The target is a PAAR repeat-containing protein from the Burkholderia cepacia complex.

Target sequence: MKRPICVGDATTHGGVVKTASSTFDLDGRKVALLHDVVSCPEHGDNPIMECGEGYSEGGRKWVVHRCRTRCGSQVIASSTGMKIA

Starting nanobody, numbered sequentially: QVQLQESGGGLVQAGGSLRLSCAASGSISSSAARGWYRQAPGKQRELVAVIIGTITGYADSVKGRFTISRDNAKNTVYLQMDSLRPEDTAVYYCNANRLSFTGLQYWGQGTQVTVSS

Backbone model:
């Protein structure tokens, strides 16, 4: 199941999603869009390079669970919000 | 196969309220993301509200005025629209995404909401 990524979500390289350019609030946090920035302890700040296909704002698609970043990390949706049906 | 049908649209004066319904026929998971989009003439379709399990989300333009809810027994989602403004005038479409925001989507045919000043 792929859930939206919001500001503050973790990366597989130990970073976090730093920016969320959307105007859409999901459970109190803004949803990240394609090219929003993550931090990375190993590689520095770099953009998210993948997105989902379902939702967009102004031509920029929502980022979803396990989308890759330029440095090769993947963004991970909050574990408290991940549900497996 | 899932089919979605909107109802509850119409003409309302500014400051009024409407409640949209989206009934789903066929099998759809209660964990599927259900949502409402709207499209005004000459504008891009925009996401208005979403419900995923118990988590809800709203566009900033409607937060505090619109409320999305789900009745799983009836396989129906609702959009309660309060304090309506002329800029809310649009065709409203309901949507369902099976198990992901990158997966297969289902769309209703749309219902017109017109808010007069």

All structures and binding outcomes here are model predictions, not measurements.

The first step is Leu99→Phe in the binder's CDR3, where leucine grazes target Met1 and Lys2. Against the starting template, predicted binding is about equivalent. Phenylalanine only brushes target Met1, and although binder Phe101 gains contact with target Lys2, the new ring probably buries too little surface to matter. Leucine stays.

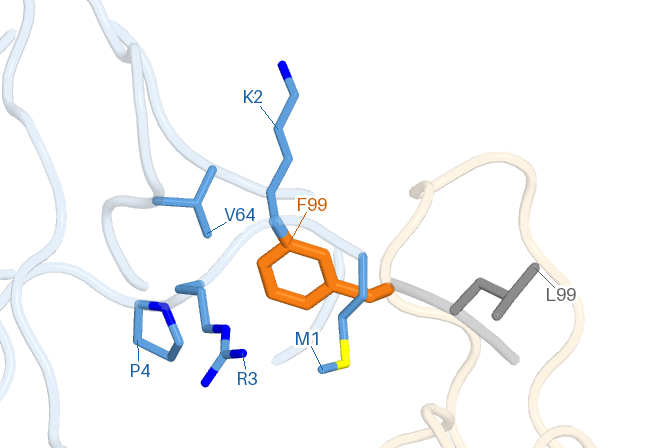
Leu99→Phe near target Met1 and Lys2, with the old side chain gray, the new one orange and target residues blue. These views use one predicted model apiece and draw its polar contacts as dashes; the text goes by what most predictions agree on, which may be fewer bonds.

Ser100→Lys/Thr102→Ile replaces a serine that skims target Lys2 and a threonine resting on target Gly52. In the computational screen, the pair leaves binding about unchanged and is not kept. The binder shifts, with Ile102 against target Glu53 and Lys100 lacking a steady partner, apparently an even exchange.

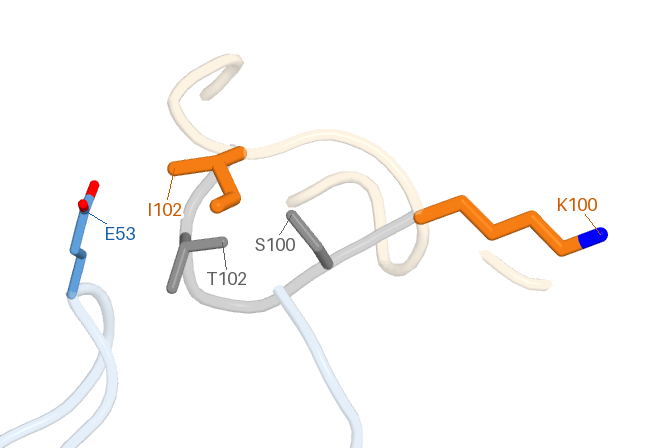
Ser100→Lys/Thr102→Ile with target Glu53.

Gly57→Glu/Asn97→Asp alters a CDR2 glycine lying lightly along target Phe24, Asp25 and Leu26, and an asparagine hydrogen-bonded to target Tyr55. For predicted binding, the pair is very harmful, and the template stands. No reliable complex emerges. Glutamate may crowd the target strand or repel its Asp25, while aspartate loses asparagine's hydrogen-bond donor.

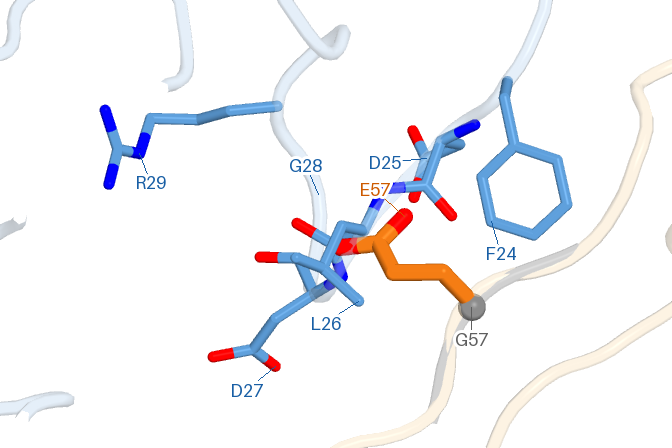
Gly57→Glu beside target Phe24, Asp25 and Leu26.

In Ser31→Asn/Tyr58→Pro/Ala59→Gly/Leu99→Phe, the old Tyr58 hydrogen-bonds backbone to backbone with target Asp25, and Ala59 lies on target Phe24. Ser31 grazes target Met1 and Ala85, and Leu99 target Met1 and Lys2. Together these substitutions greatly weaken modelled binding and are dropped. The binder's placement becomes uncertain. Proline is a plausible culprit, since it lacks the amide hydrogen used in strand pairing.

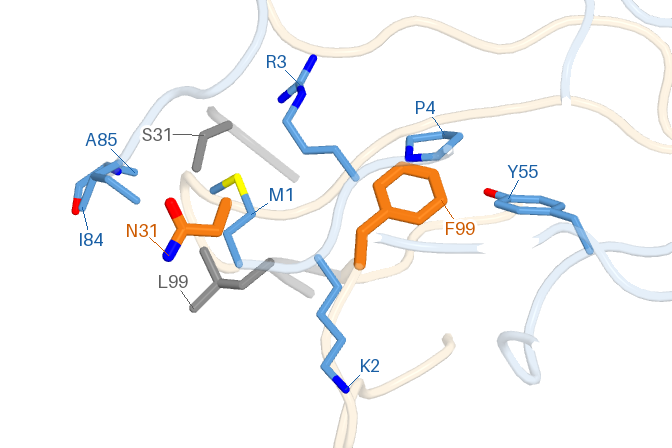
Ser31→Asn and Leu99→Phe near target Met1, Lys2 and Ala85.

Asn95→Arg/Phe101→Leu changes an asparagine with no steady contact and a ring seated on target Pro4 and Trp62. With both in place, the binder is predicted to underperform the template, which is retained. The pose moves: Arg95 hydrogen-bonds to the backbone of target Gly54, Leu99 meets target Met1, and Leu101 only skims target Glu53 and Ala85. The new contacts may not repay the lost aromatic packing.

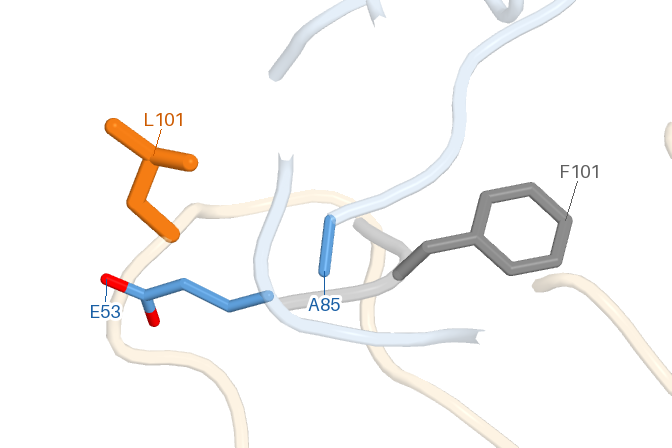
Phe101→Leu with target Glu53 and Ala85.

Val50→Pro/Ser100→Asp replaces a valine pressed against target Phe24 and the serine near target Lys2. Relative to the template, predicted binding is far weaker, and neither is kept. The model finds no convincing arrangement, perhaps because proline distorts the binder strand facing the target's aromatic residues.

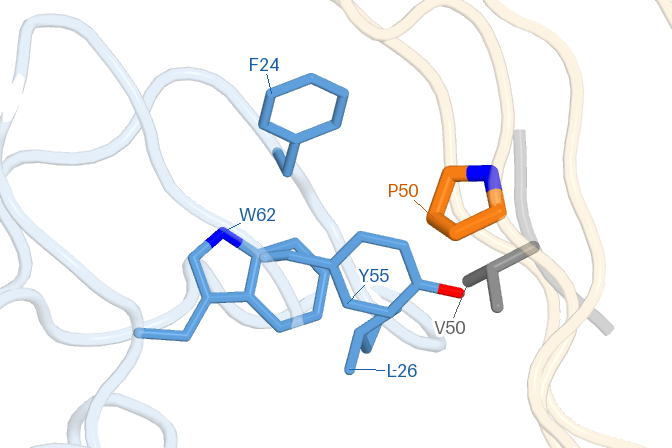
Val50→Pro among target Phe24, Tyr55 and Trp62.

Gly57→Leu/Leu99→Glu/Ser100→Gly/Thr102→Met revisits the glycine along target residues 24–26 and three CDR3 residues touching target Met1, Lys2 and Gly52. The screen predicts much weaker binding, so the set is discarded. Again the complex is poorly defined. Both a charged and a hydrophobic replacement of Gly57 now accompany large losses, suggesting a lack of room, although neither is tested alone.

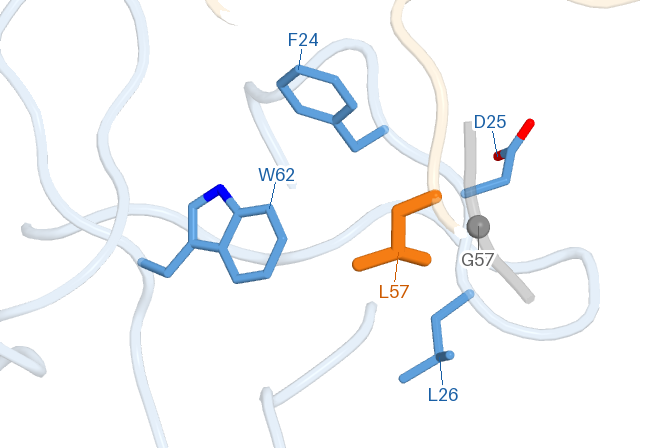
Gly57→Leu beside target Phe24, Asp25 and Leu26.

Ser29→Trp/Tyr58→Met exchanges a serine grazing target Ala85 and the tyrosine paired with target Asp25. For modelled binding, the change is inconsequential, and it is not adopted. Trp29 finds no steady partner, while Met58 preserves the backbone bond, which evidently needs no aromatic ring. Added contacts with target Tyr55 and Met82 bring no clear benefit.

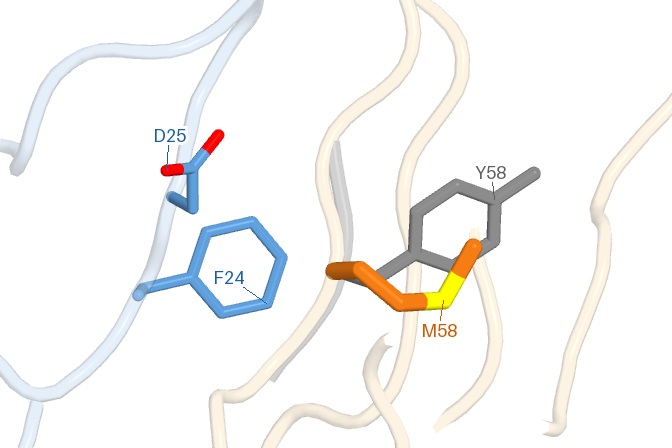
Tyr58→Met with target Phe24 and Asp25.

Ser100→Arg/Thr102→Tyr returns to the residues beside target Lys2 and Gly52. These CDR3 substitutions leave predicted binding, and the template, as they are. Arg100 makes no lasting contact and Tyr102 just reaches target Glu53, so their bulk seems unused, despite new packing elsewhere on target Tyr55 and Met1.

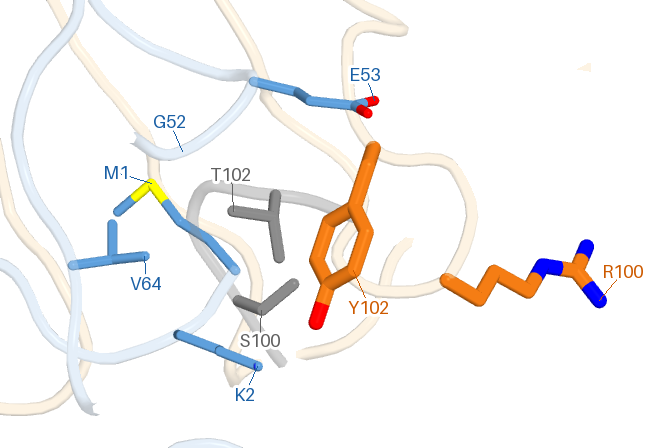
Ser100→Arg/Thr102→Tyr near target Lys2, Gly52 and Glu53.

Ala32→Asn/Gly103→Arg changes one residue in CDR1 and one in CDR3, neither in steady contact with the target. With both in place, the binder is predicted to outbind the template and replaces it. Arg103 lies against target Glu53, while Asn32 has no steady partner. Charge complementarity is the likelier explanation, though the two effects are not separated.

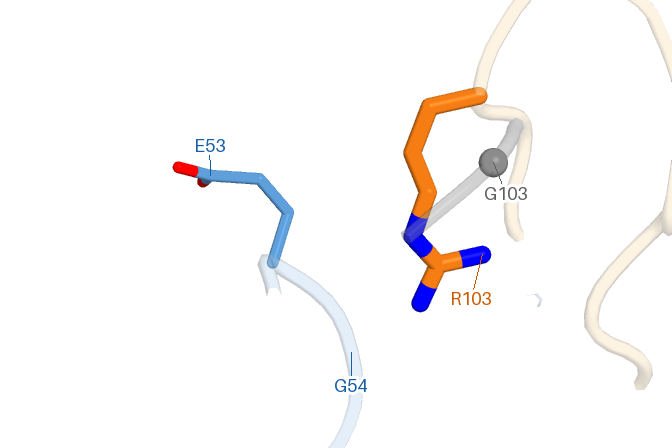
Gly103→Arg with target Glu53 and Gly54.

Ile52→Val/Ile55→Arg/Arg98→Leu/Arg103→Ser alters the binder's contacts with target Met1 and Met82 (Ile52), Leu26 and Asp27 (Ile55), and Glu53 (Arg103); Arg98 has no steady contact. Against the new template, computed binding is far weaker, and the set is rejected. In a shifted pose, Arg55 forms a salt bridge with target Asp27, but these positions lose target Met1, Leu26 and Glu53. One ion pair apparently cannot offset those losses.

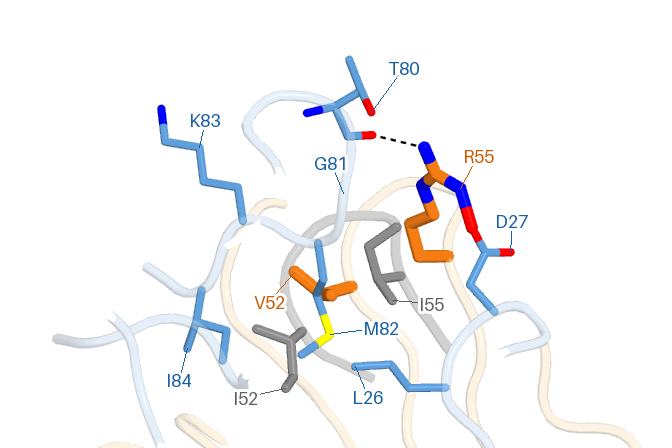
Ile52→Val and Ile55→Arg near target Leu26, Asp27 and Met82.

In Ser30→Thr/Ile52→Tyr/Tyr58→Val/Asn95→Glu, the old Ser30 has no steady partner, Ile52 meets target Met1 and Met82, Tyr58 pairs with target Asp25, and Asn95 skims target Tyr55. The screen predicts weaker binding, and the template holds. The new residues make the same contacts, which leaves the loss unexplained.

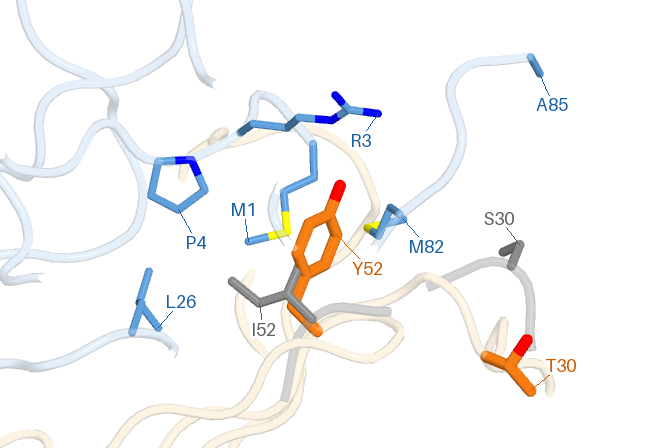
Ser30→Thr and Ile52→Tyr near target Met1 and Met82.

Tyr58→Val/Arg103→Gly affects the residues engaging target Asp25 and Glu53. For predicted binding, the pair is harmful and is set aside. Val58 keeps the backbone bond, but Gly103 loses target Glu53 and binder Lys63 loses its packing on target Asp25, while binder Asn97 and Leu99 settle against target Tyr55. This fits a useful role for arginine, although Val58 appears in two weaker variants and may share responsibility.

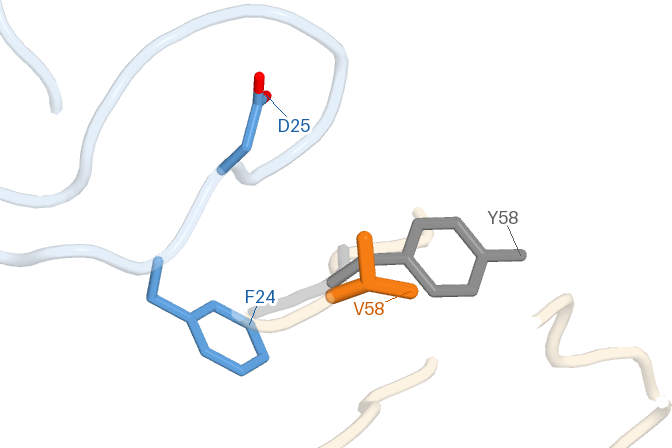
Tyr58→Val with target Phe24 and Asp25.

Thr102→Glu replaces a threonine that has no steady contact in this template. This CDR3 substitution leaves modelled binding about level and is not retained. Glu102 only brushes target Glu53, probably too lightly for the like charges to matter.

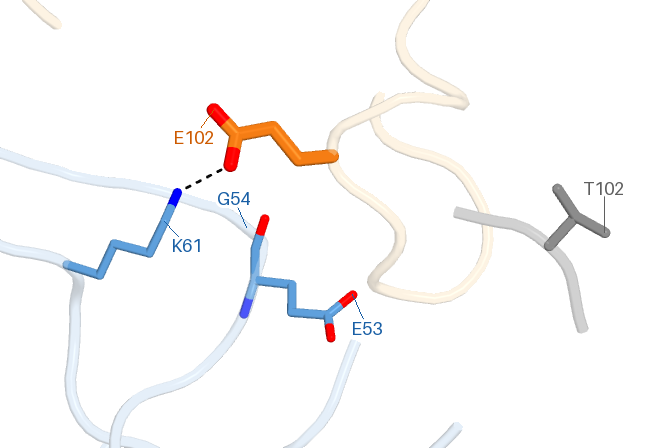
Thr102→Glu near target Glu53, Gly54 and Lys61.

In Gly53→Asp/Ile55→Thr/Leu99→Glu/Thr102→Glu, the old Gly53 grazes target Lys83, Ile55 rests on target Leu26 and Asp27, Leu99 lies on target Met1, and Thr102 is unengaged. With all four in place, the binder is predicted to outbind the template and succeeds it. Target Arg3 gains a salt bridge from Asp53 and a hydrogen bond from Thr55, which also keeps isoleucine's contacts. Glu99 merely skims target Met1 and Glu102 stays unengaged, so recognition of the arginine is a likely, though unisolated, cause.

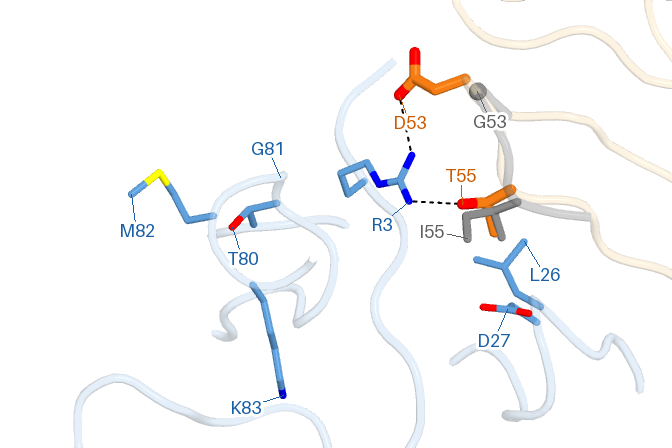
Gly53→Asp and Ile55→Thr with target Arg3, Leu26 and Asp27.

Asn32→Ile/Ala33→Ser changes two CDR1 residues that now lie against target Met1, with Asn32 also hydrogen-bonded to its backbone. Compared with the template, predicted binding is weaker, and both are left out. Ser33 touches and hydrogen-bonds to target Tyr55, but Ile32 cannot make a side-chain hydrogen bond and loses contact. The hold on target Met1 seems the more valuable.

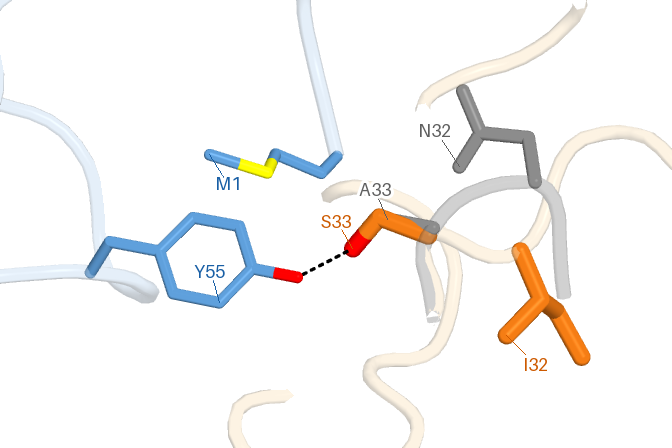
Asn32→Ile/Ala33→Ser with target Met1 and Tyr55.

Phe101→Glu replaces a ring that no longer has a steady target contact. The screen predicts stronger binding, and this variant becomes the template. Glu101 only grazes target Met1, and binder Asn97 loses its hydrogen bond to target Tyr55, so these contacts do not explain the gain. Unlike the earlier leucine substitution, this one sacrifices no aromatic packing.

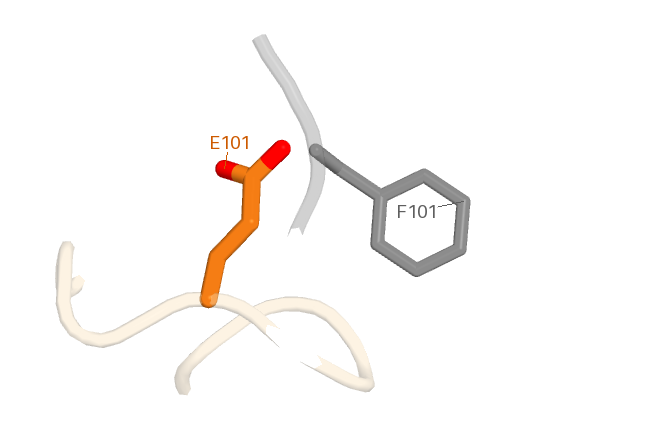
Close-up of Phe101→Glu, with no target residue near enough to be drawn.

Gly35→Leu/Gly53→Asp's position is revisited together as Gly35→Leu/Asp53→Tyr, replacing a glycine skimming target Tyr55 and the aspartate paired with target Arg3. For predicted binding, the pair is very harmful and is not kept. Tyr53 trades the salt bridge for packing on target Met82, and Leu35 brushes target Met1. Binder Asn32 releases target Met1 and Val50 leaves target Tyr55, despite new contacts with those residues from Ile52 and Leu47. Lost charge pairing and crowding by leucine may both contribute.

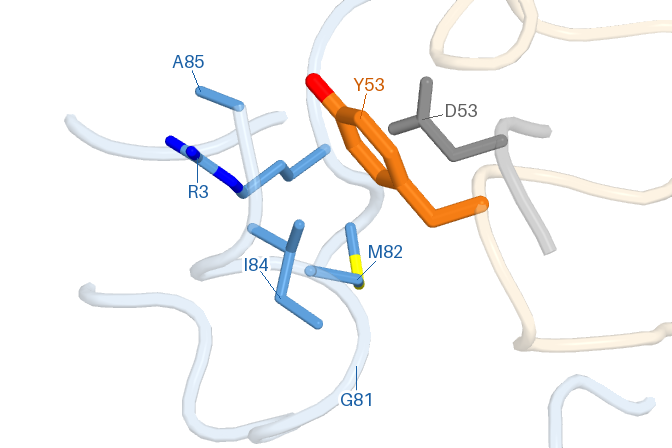
Asp53→Tyr near target Arg3 and Met82.

The best design carries Ala32→Asn/Gly53→Asp/Ile55→Thr/Leu99→Glu/Phe101→Glu/Thr102→Glu/Gly103→Arg. It is predicted to bind far better than the starting nanobody, with a confidently modelled interface.

Final sequence: QVQLQESGGGLVQAGGSLRLSCAASGSISSSNARGWYRQAPGKQRELVAVIIDTTTGYADSVKGRFTISRDNAKNTVYLQMDSLRPEDTAVYYCNANRESEERLQYWGQGTQVTVSS

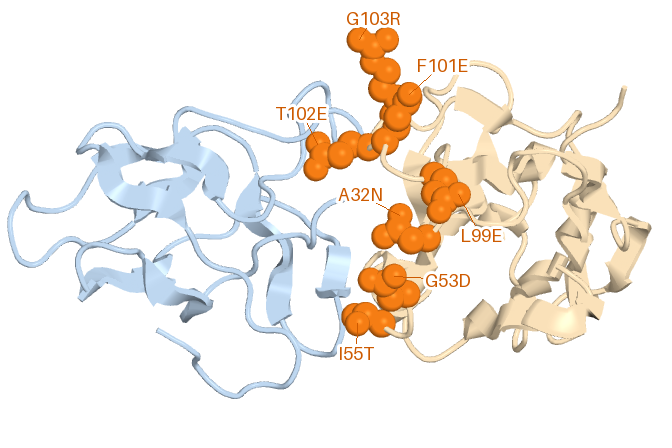
The final complex, with the target pale blue, the binder pale orange and side chains that differ from the start as orange spheres.

The predictions favor a binder that pairs backbones with the target, through Thr56, Tyr58 and Asp60 against target Asp27, Asp25 and Thr23. They also favor hydrophobic cover for target Phe24, Tyr55 and Trp62, supplied by binder Tyr37, Leu47, Val50, Ala59 and Leu104.

Around this core, they favor matched charges: binder Asp53 with target Arg3, Arg103 with target Glu53, Asp60 with target Lys30, and Lys63 with target Asp25. Binder position 32 suits a side chain that hydrogen-bonds to the backbone of target Met1, and position 55 a compact one resting on target Leu26 and Asp27. Glutamate is favored at binder position 101 once its ring is unengaged, and in the final model Glu102 hydrogen-bonds to the backbones of target Lys2 and Glu53.

Although these changes were only tested in combination, the predictions argue against proline at binder positions 50 and 58, bulk at Gly35 and Gly57, and removal of the charges at 53 and 103.